User: The target is the bifunctional adenosylcobalamin biosynthesis protein of Paracoccus sphaerophysae, possibly one domain of it. How does this 66-residue minibinder sit on it?

Target: MAKSILVTGGARSGKSLLAEQLTLQFGQPAIYVATAQAGDAEMAARITDHRSRRGDGWTTVETPLALVQTLRDTDDGSPRLVDCLTLWLSNLMLAGADWGGEAADLAASLPALQGPVVLVTNEVGAGIVPANALARDFRDAAGVVNQRIAAACDEVWLSVAGCPMRIKPQ

Starting design: GADEVLEVIDELLEEYGSSDPELRKEIEKAKKEFKKLAKKGKDEKELYKIWLRVIITIAIYDMMRN

In silico complex, binder last:
């Protein structure tokens, strides 16, 4: 059974480096599963440039919405790094998709995958939320997704100021 | 209300945009769009989408700062 790991932390916490290191410990080549969706051509170019700097041990698959199917389609034993669940949720909500059902499907699929999966959450904006119902719905949805995925993962890691800590199992 | 969401966008701009000129540019662009739609009386759902795009933009830039 392949291992599943959730990595969390705030902006500039070192979580991306930790997630990459954990993924590569399972082997190479690794698959970078990118959920980012650029809002304009200038942003798309920056994302492309950033991804091109990733080393020879990685291939990239872009999946802004169909995360579960992508994990199934790439399940050849290769380790996967999903970057990130926060953007995936945002994409689903902007598209009007059933984000709750998608999160449940992801959680249910993780134990059945053959290759390892490392998933990243991003805590950006967690404390700066407008006082309206829709923004609270996003914050609450992000909390639900994170808890559900953490419960399904074998390990959960927190990165604080570049210092990794495994919080599940303790 | 629209004023409250704008205040939050300003807080995000100050928190995340002060050290990254490209991110600052993107948040300011979203802020201008927000003000335009708010003046047109667009409903709360459309204004909320702009705030969410600001969150998305910040998350993308954090990803790229590895």
């Amino acid at each position: 059974m392949a291992k599943s790991i959730l990595v969390t932390g705030g902006a500039r916490s070192g979580k991306s480096l930790l997630a990459e290191q954990l993924t590569l410990q399972f082997g190479q080549p690794a698959i970078y599963v990118a959920t980012a969706q650029a809002g304009d051509a200038e942003m798309a170019a920056r994302i492309t440039d950033h991804r091109s700097r990733r080393g020879d041990g990685w291939t990239t698959v872009e999946t802004p919405l169909a995360l579960v199917q992508t994990l199934r389609d790439t399940d050849d034993g290769s380790p996967r790094l999903v970057d990130c669940l926060t953007l995936w949720l945002s994409n689903l909500m902007l598209a009007g998709a059933d984000w709750g059902g998608e999160a449940a499907d992801l959680a249910a699929s993780l134990p059945a995958l053959q290759g390892p999966v490392v998933l990243v959450t991003n805590e950006v904006g967690a404390g700066i939320v407008p006082a309206n119902a829709l923004a609270r719905d996003f914050r609450d949805a992000a909390g639900v997704v994170n808890q559900r995925i953490a419960a399904a993962c074998d390990e959960v890691w927190l990165s604080v100021a570049g210092c990794p800590m495994r919080i599940k199992p303790q | 209300g629209a004023d409250e969401v704008l205040e939050v966008i300003d807080e995000l701009l100050e928190e995340y945009g002060s050290s990254d000129p490209e991110l600052r540019k993107e948040i300011e662009k979203a802020k201008k769009e927000f003000k335009k739609l708010a003046k047109k009386g667009k409903d709360e759902k459309e204004l909320y989408k702009i705030w969410l795009r600001v969150i998305i933009t910040i998350a993308i830039y954090d990803m790229m700062r590895n």

Model: The binder's third helix supplies most of the interface. It runs from the target's hydrophobic L94, L134 and F138, past L87, to the loop around R12. The first helix lies along the target's V124 to A131, and the second faces its charged D40, E42 and R46.

All structures and outcomes here are computed predictions, not laboratory measurements. Each trial mutates the incumbent, the best design so far, and is compared with it.

User: The first trial is Y16L. Y16 rests on the target's V124 and hydrogen-bonds to its G125 backbone. Will the target be bound less tightly?

Model: No, about equally tightly in the prediction, so the starting design stays. L16 makes no lasting target contact, suggesting that the tyrosine's contacts are dispensable.

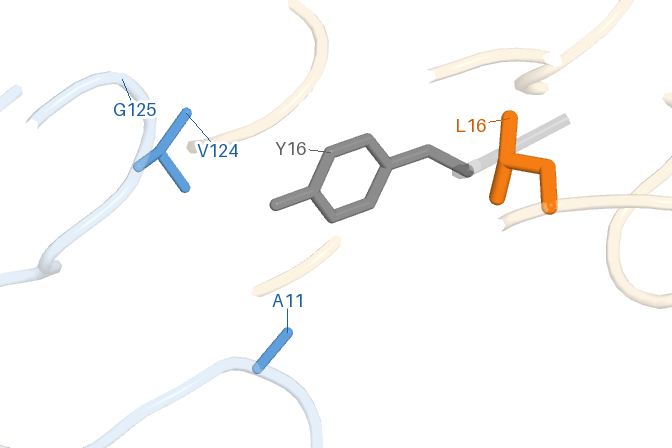
Y16L beside A11, V124 and G125, with the old side chain gray, the new one orange and target residues blue. Dashes in these pictures mark polar contacts in a single prediction; some don't hold up in repeat predictions, and the text doesn't count them.

User: In S19T/I58V/R65I, S19 hydrogen-bonds to the target's R12, R65 sits near that same positive charge, and I58 touches the target's V124. Is this variant going to bind worse?

Model: Yes, it is predicted to bind worse. No reliable pose emerges, so contacts cannot explain why. Any relief of charge repulsion is apparently outweighed.

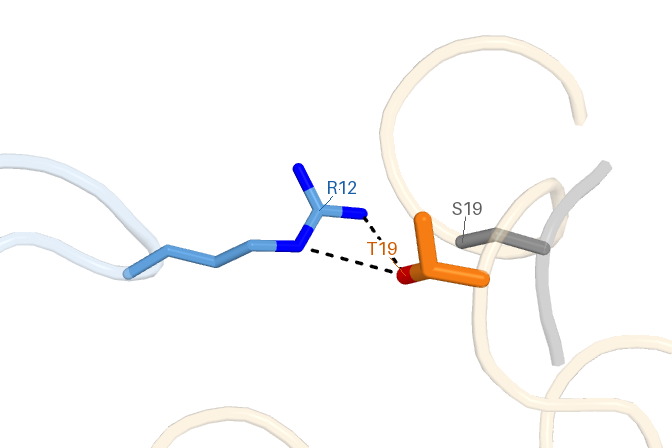
S19T beside the target's R12.

User: L52M replaces a leucine lying against the target's L94 and F138. How should it rank against the incumbent?

Model: About level in predicted binding, and it is not adopted. M52 keeps both contacts and adds the target's S90, so a similarly sized hydrophobic side chain seems to serve equally well.

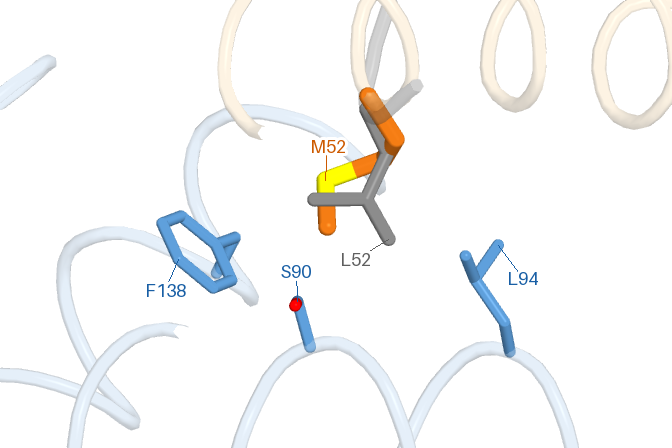
L52M with the target's S90, L94 and F138.

User: A59 touches the target's L87. Would you call A59L a stronger or weaker binder?

Model: Stronger, as predicted, and it becomes the incumbent. L59 reaches the target's T86 and I128 as well as L87. The larger side chain probably fills space that alanine leaves empty, burying more hydrophobic surface, although some first-helix contacts are lost.

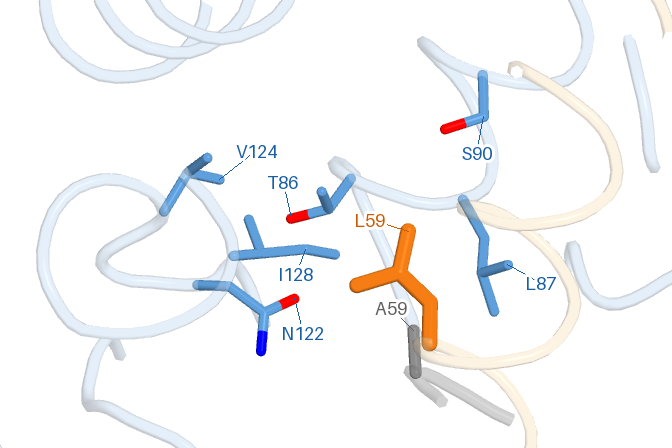
A59L among target residues including T86, L87 and I128.

User: Take K25H/K49R/L59D. K25 has no stable partner, K49 touches the target's L94, and L59 has the contacts just described. True or false: this costs binding.

Model: True, predicted binding falls sharply, and the binder cannot be placed with confidence. Burying a carboxylate beside the target's L87 and I128 is a plausible cause, though that mutation is not tested alone.

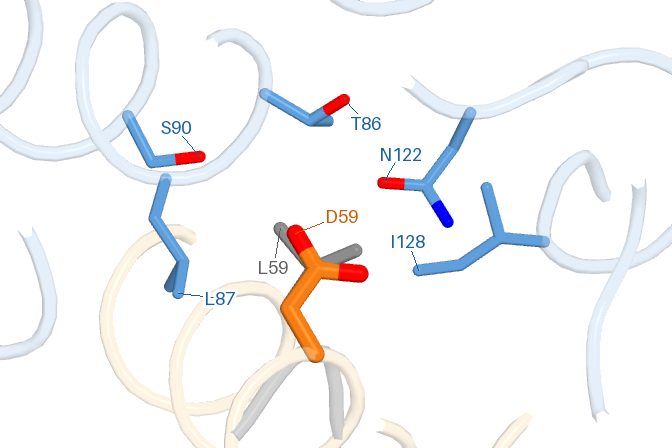
L59D laid onto the earlier design's pose, near the target's T86, L87 and I128.

User: Next is K49M/W51I/D62I. On the target, K49 meets L94, W51 meets A135 and F138, and D62 touches A11, bonds to the R12 backbone and pairs with K15. Will binding be less tight?

Model: Yes, far less tight by prediction, with no dependable pose. Isoleucine can supply neither aspartate's polar bonds nor tryptophan's broad surface, and either loss could matter.

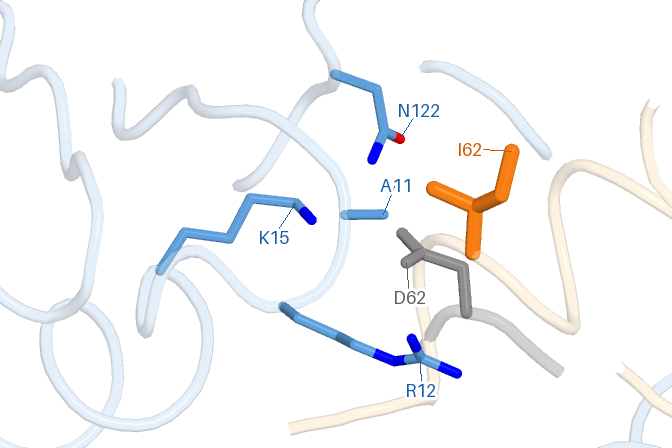
D62I with the target's A11, R12, K15 and N122.

User: In Y48F/W51T/I58R/I60W, the old side chains touch, in order, the target's L134; A135 and F138; I128; and A36, I47 and L87. Is this going to bind worse?

Model: Yes, much worse in the prediction, which finds no convincing placement. A smaller residue at 51, a charge at 58 and extra bulk at 60 could each disturb hydrophobic packing.

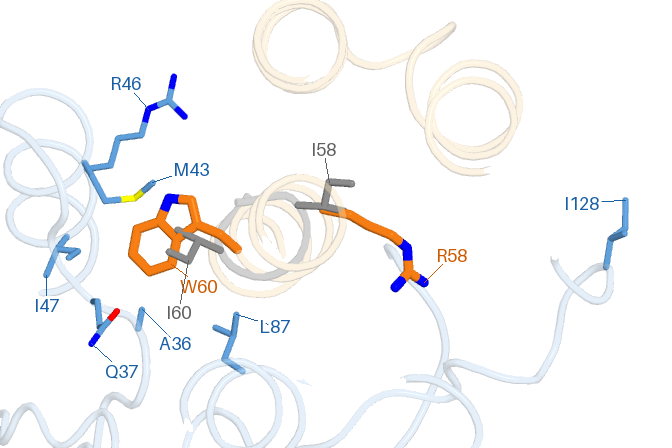
I60W and I58R near target residues including A36, I47, L87 and I128.

User: Consider E4A/E11F/E15M/L52A. E4 touches the target's N132 and E11 its P130, while E15 grazes its G127 and L52 sits on its M93 and L94. Where does this rank?

Model: Far below the incumbent in predicted binding. The pose is uncertain, but shortening L52 may leave a hydrophobic gap that methionine would fill. The first-helix mutations may also contribute.

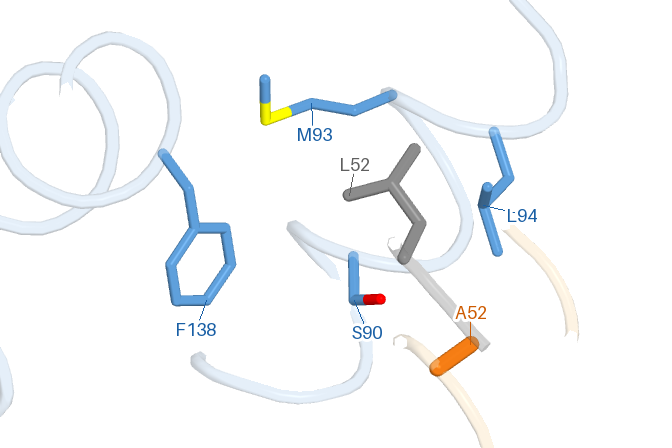
L52A with the target's S90, M93, L94 and F138.

User: M64 lies against the target's R46, I47 and H50. Would M64L make a stronger or weaker binder?

Model: Neither; predicted binding is comparable, and the incumbent stays. L64 keeps the same neighbours, and the binder's M63 backbone gains a hydrogen bond to the target's H50. Leucine seems an adequate substitute.

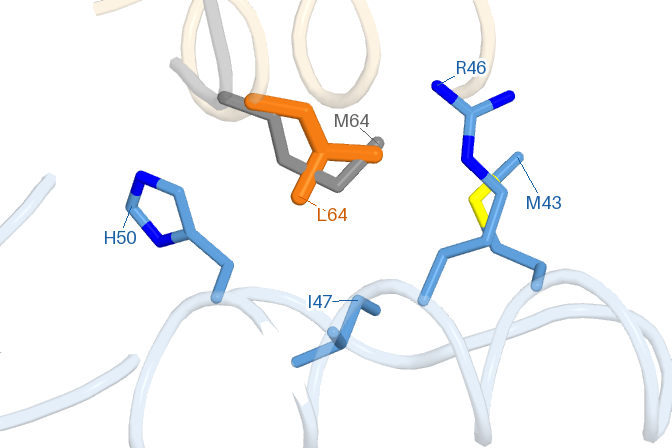
M64L with the target's M43, R46, I47 and H50.

User: Now V8Q/E11N/E22V/E26S. V8 and E11 touch the target's P130, and V8 also its L134. E22 pairs with its R46, and E26 sits near its D40 and E42. True or false: binding is lost.

Model: False; predicted binding improves, making this the incumbent. Q8 stays on the target's P130 while N11 disengages. V22 lies against the target's E42 and R46, S26 hydrogen-bonds to its D40, and the binder's D20 takes over the R46 salt bridge. Removing negative charge opposite an acidic patch probably helps, though no mutation is isolated.

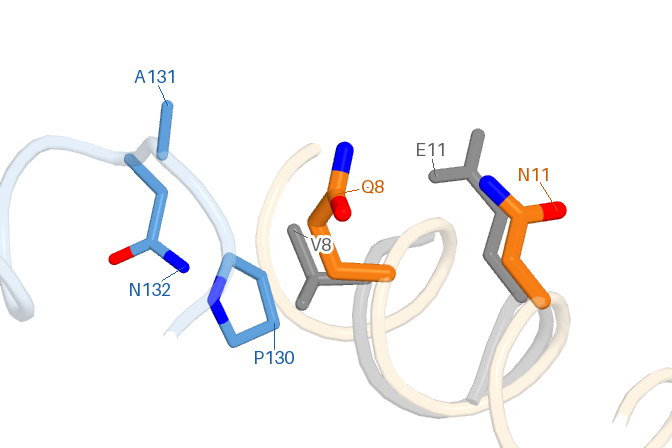
V8Q and E11N near the target's P130, A131 and N132, with the old binder laid onto the new pose.

User: In Q8I/D20Y/L52T/M63N, Q8 touches the target's P130, D20 pairs with its R46, L52 covers its M93, L94 and F138, and M63 meets its A36 and D83. Will the target be held less tightly?

Model: Yes, far less tightly, says the prediction, and no trustworthy pose remains. Losing a salt bridge while making two packing residues smaller and polar could account for it.

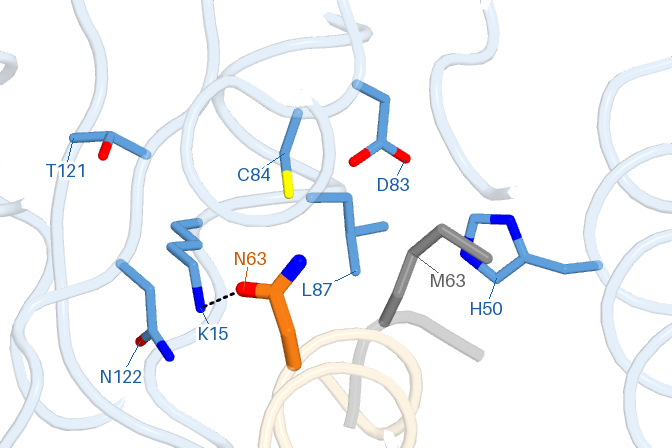
M63N among target residues including K15, H50 and D83.

User: D20T alone changes the aspartate paired with the target's R46. Is it going to bind worse?

Model: Yes, it is expected to. T20 has no persistent target contact. Although the binder's M64 gains contacts, the decline suggests that the salt bridge is worth keeping.

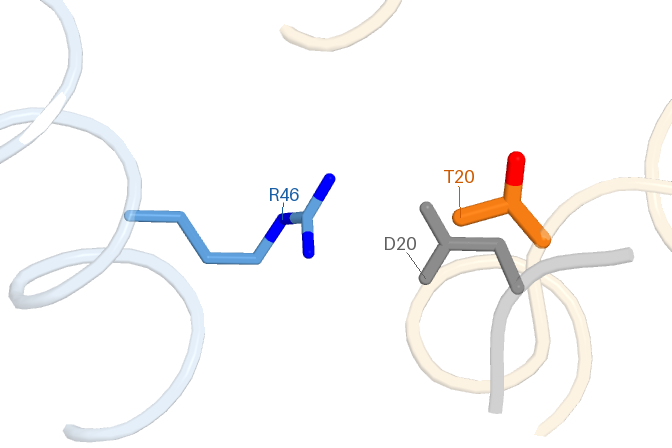
D20T beside the target's R46.

User: What about V5A/D20N/V22L/T57M? V5 touches the target's L134, D20 its R46, V22 its E42 and R46, and T57 its M43. How does this rank?

Model: Far below the incumbent in computed binding. A5 makes only glancing contact, N20 loses the salt bridge, L22 keeps just the target's R46, and M57 stays on its M43. L59 also loses the target's I128. Several losses may add up, with the missing charge echoing D20T.

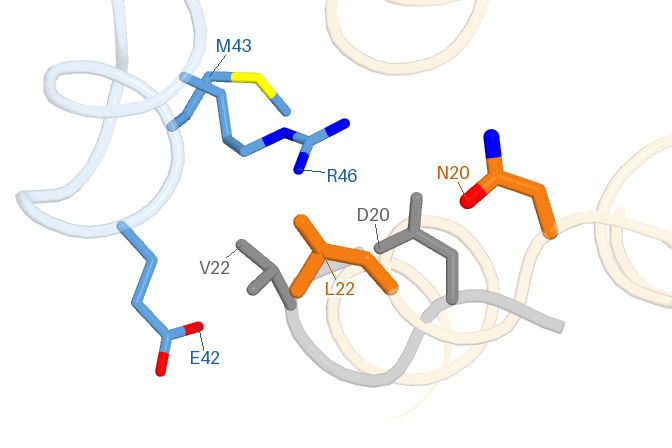
V22L and D20N with the target's E42, M43 and R46.

User: V22K changes the valine against the target's E42 and R46. Stronger or weaker?

Model: Weaker, by prediction. K22 only brushes those residues, and T57 loses the target's M43. Repulsion from the target's R46 may offset any attraction to its E42, leaving nothing to replace valine's packing.

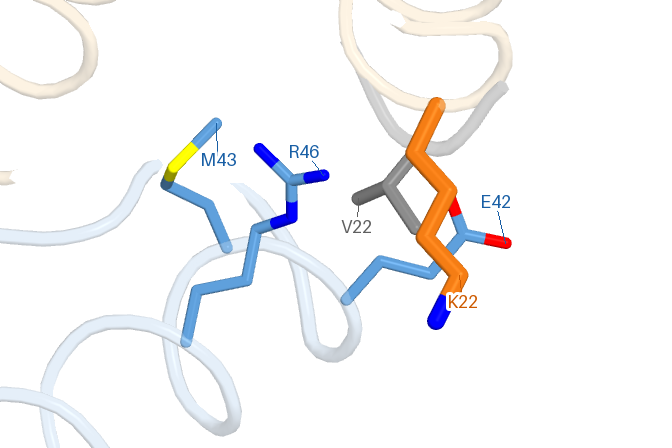
V22K with the target's E42, M43 and R46.

User: In W51Q/I56F/M64Q, W51 spans the target's V129, L134, A135 and F138, I56 touches its L87 and S90, and M64 its R46 and H50. True or false: this costs binding.

Model: True, predicted binding drops. Q51 retains only the target's L134. F56 shifts to the target's S90, L94 and F138, and Q64 adds a hydrogen bond to its R46 backbone. These gains probably cannot replace the tryptophan's broad cover.

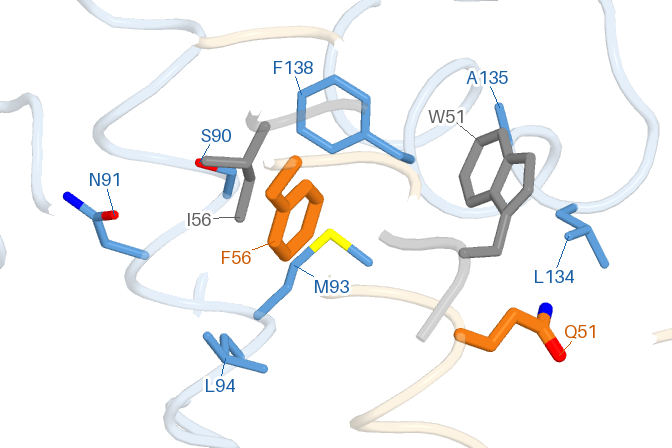
I56F and W51Q near target residues including S90, L94, L134 and F138.

User: Next is E4V/K25R/R65N/N66D. E4 has no lasting contact, K25 pairs with the target's E42, R65 lies against its like-charged R12, and N66 skims its R12 to L17. Will binding be less tight?

Model: No, tighter in the prediction, and this becomes the incumbent. D66 hydrogen-bonds to the target's backbone from R12 through S16 and forms a salt bridge with its K15. That stretch resembles a phosphate-binding loop, whose backbone NH groups suit an anion, so D66 is the likeliest contributor, though it is not tested alone. N65 touches the target's R12 without repulsion, R25 keeps the salt bridge, and V4 stays unengaged.

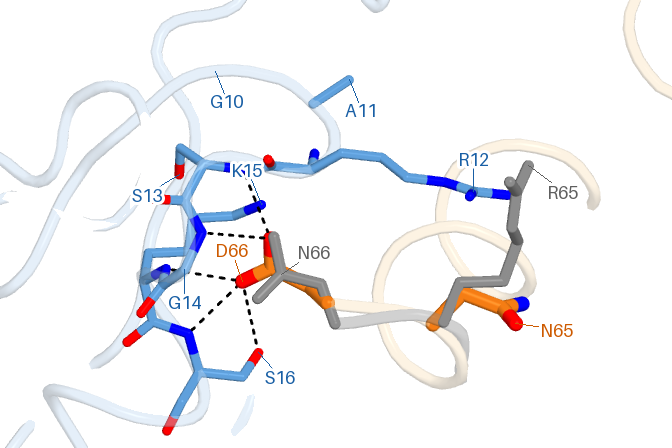
N66D and R65N beside the target's G10 through S16.

User: In Q8M/S26E/W51A/M64L, Q8 touches the target's P130, S26 its D40 and M43, W51 its patch around F138, and M64 its R46, I47 and H50. Is this going to bind worse?

Model: Yes, worse as modelled. M8 and A51 each touch only the target's L134, E26 puts negative charge near its D40, and L64 keeps methionine's contacts. Since M64L alone changes little in an earlier design, lost aromatic packing and renewed repulsion are likelier causes.

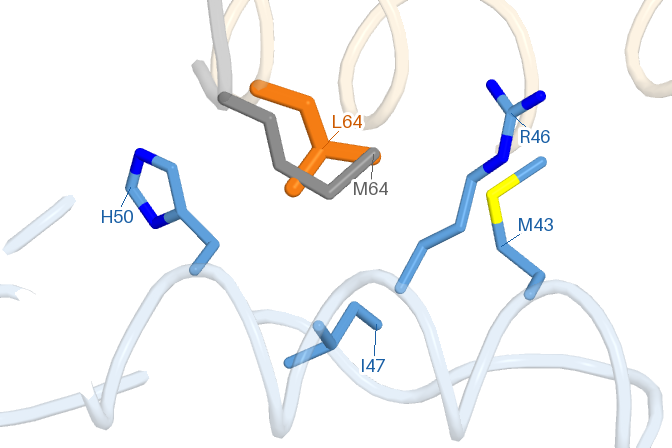
M64L beside the target's M43, R46, I47 and H50.

User: Consider L12Y/K29R/Y48F. L12 touches the target's P130, K29 hardly reaches its D40 and E42, and Y48 rests on its L134. How should this rank?

Model: Above the incumbent in predicted binding, so it takes over. Y12 hydrogen-bonds to the target's I128 backbone, R29 forms salt bridges with its D40 and E42, and F48 contacts its M93, L134 and F138. Better charge pairing and a closer hydrophobic fit without the hydroxyl at 48 may both help, but the effects cannot be separated.

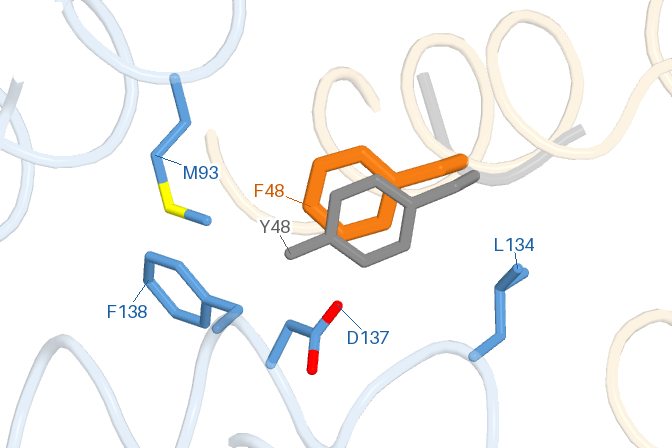
Y48F with the target's M93, L134, D137 and F138.

User: In L52I/V54A/I56K/M63F, V54 has no regular target partner. L52 touches the target's S90, M93, L94 and F138, I56 its L87, S90 and L94, and M63 its A36 and D83. Stronger or weaker?

Model: Much weaker, by prediction. I52 loses the target's M93, and I55 its F138. K56 keeps its neighbours and hydrogen-bonds to the target's N91 and Q37 backbone, while F63 moves to its K15, C84 and V120. The new bonds may not repay placing a charge among leucines, and the rigid ring may fit poorly.

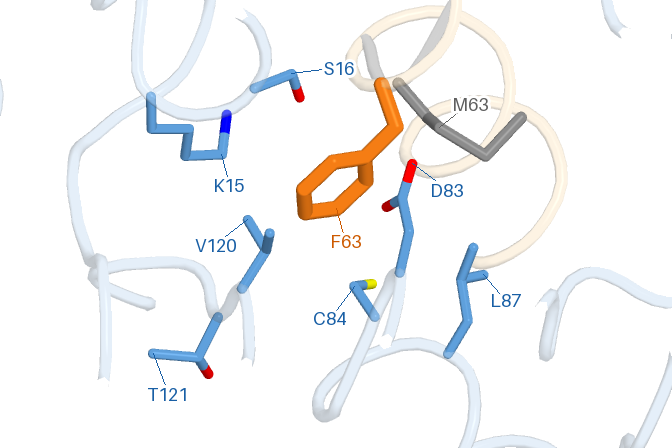
M63F among target residues including K15, D83, C84 and V120.

User: Which design is best overall?

Model: The incumbent after L12Y/K29R/Y48F, which also carries A59L, V8Q/E11N/E22V/E26S and E4V/K25R/R65N/N66D. It is predicted to bind far better than the start, with a confidently modelled interface.

Final design: GADVVLEQIDNYLEEYGSSDPVLRRSIERAKKEFKKLAKKGKDEKELFKIWLRVIITILIYDMMND

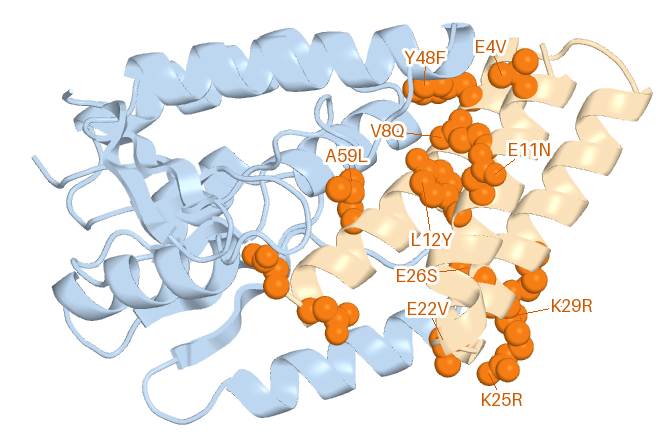
The final complex, with the target pale blue, the binder pale orange and side chains that differ from the start as orange spheres.

User: What does this target want from a binder?

Model: The predictions favor a hydrophobic face on the third helix: aromatics at 48 and 51 against the target's L134 and F138, leucine or methionine at 52 and 64, and aliphatic residues at 56, 59 and 60 around its L87. Leucine at 59 has the clearest support, as it improves the design on its own.

Around that face, they favor matched charges: aspartates at 62 and 66 for the target's R12 to S16 stretch, aspartate at 20 for its R46, and arginines at 25 and 29 with small neutral residues at 22 and 26 opposite its D40 and E42.

They disfavor losing the binder's D20 salt bridge or putting lysine at 22. With less certainty, because those mutations come in groups, they also argue against shrinking its W51 or L52, replacing its D62 or M63, and placing charges at 56, 58 or 59.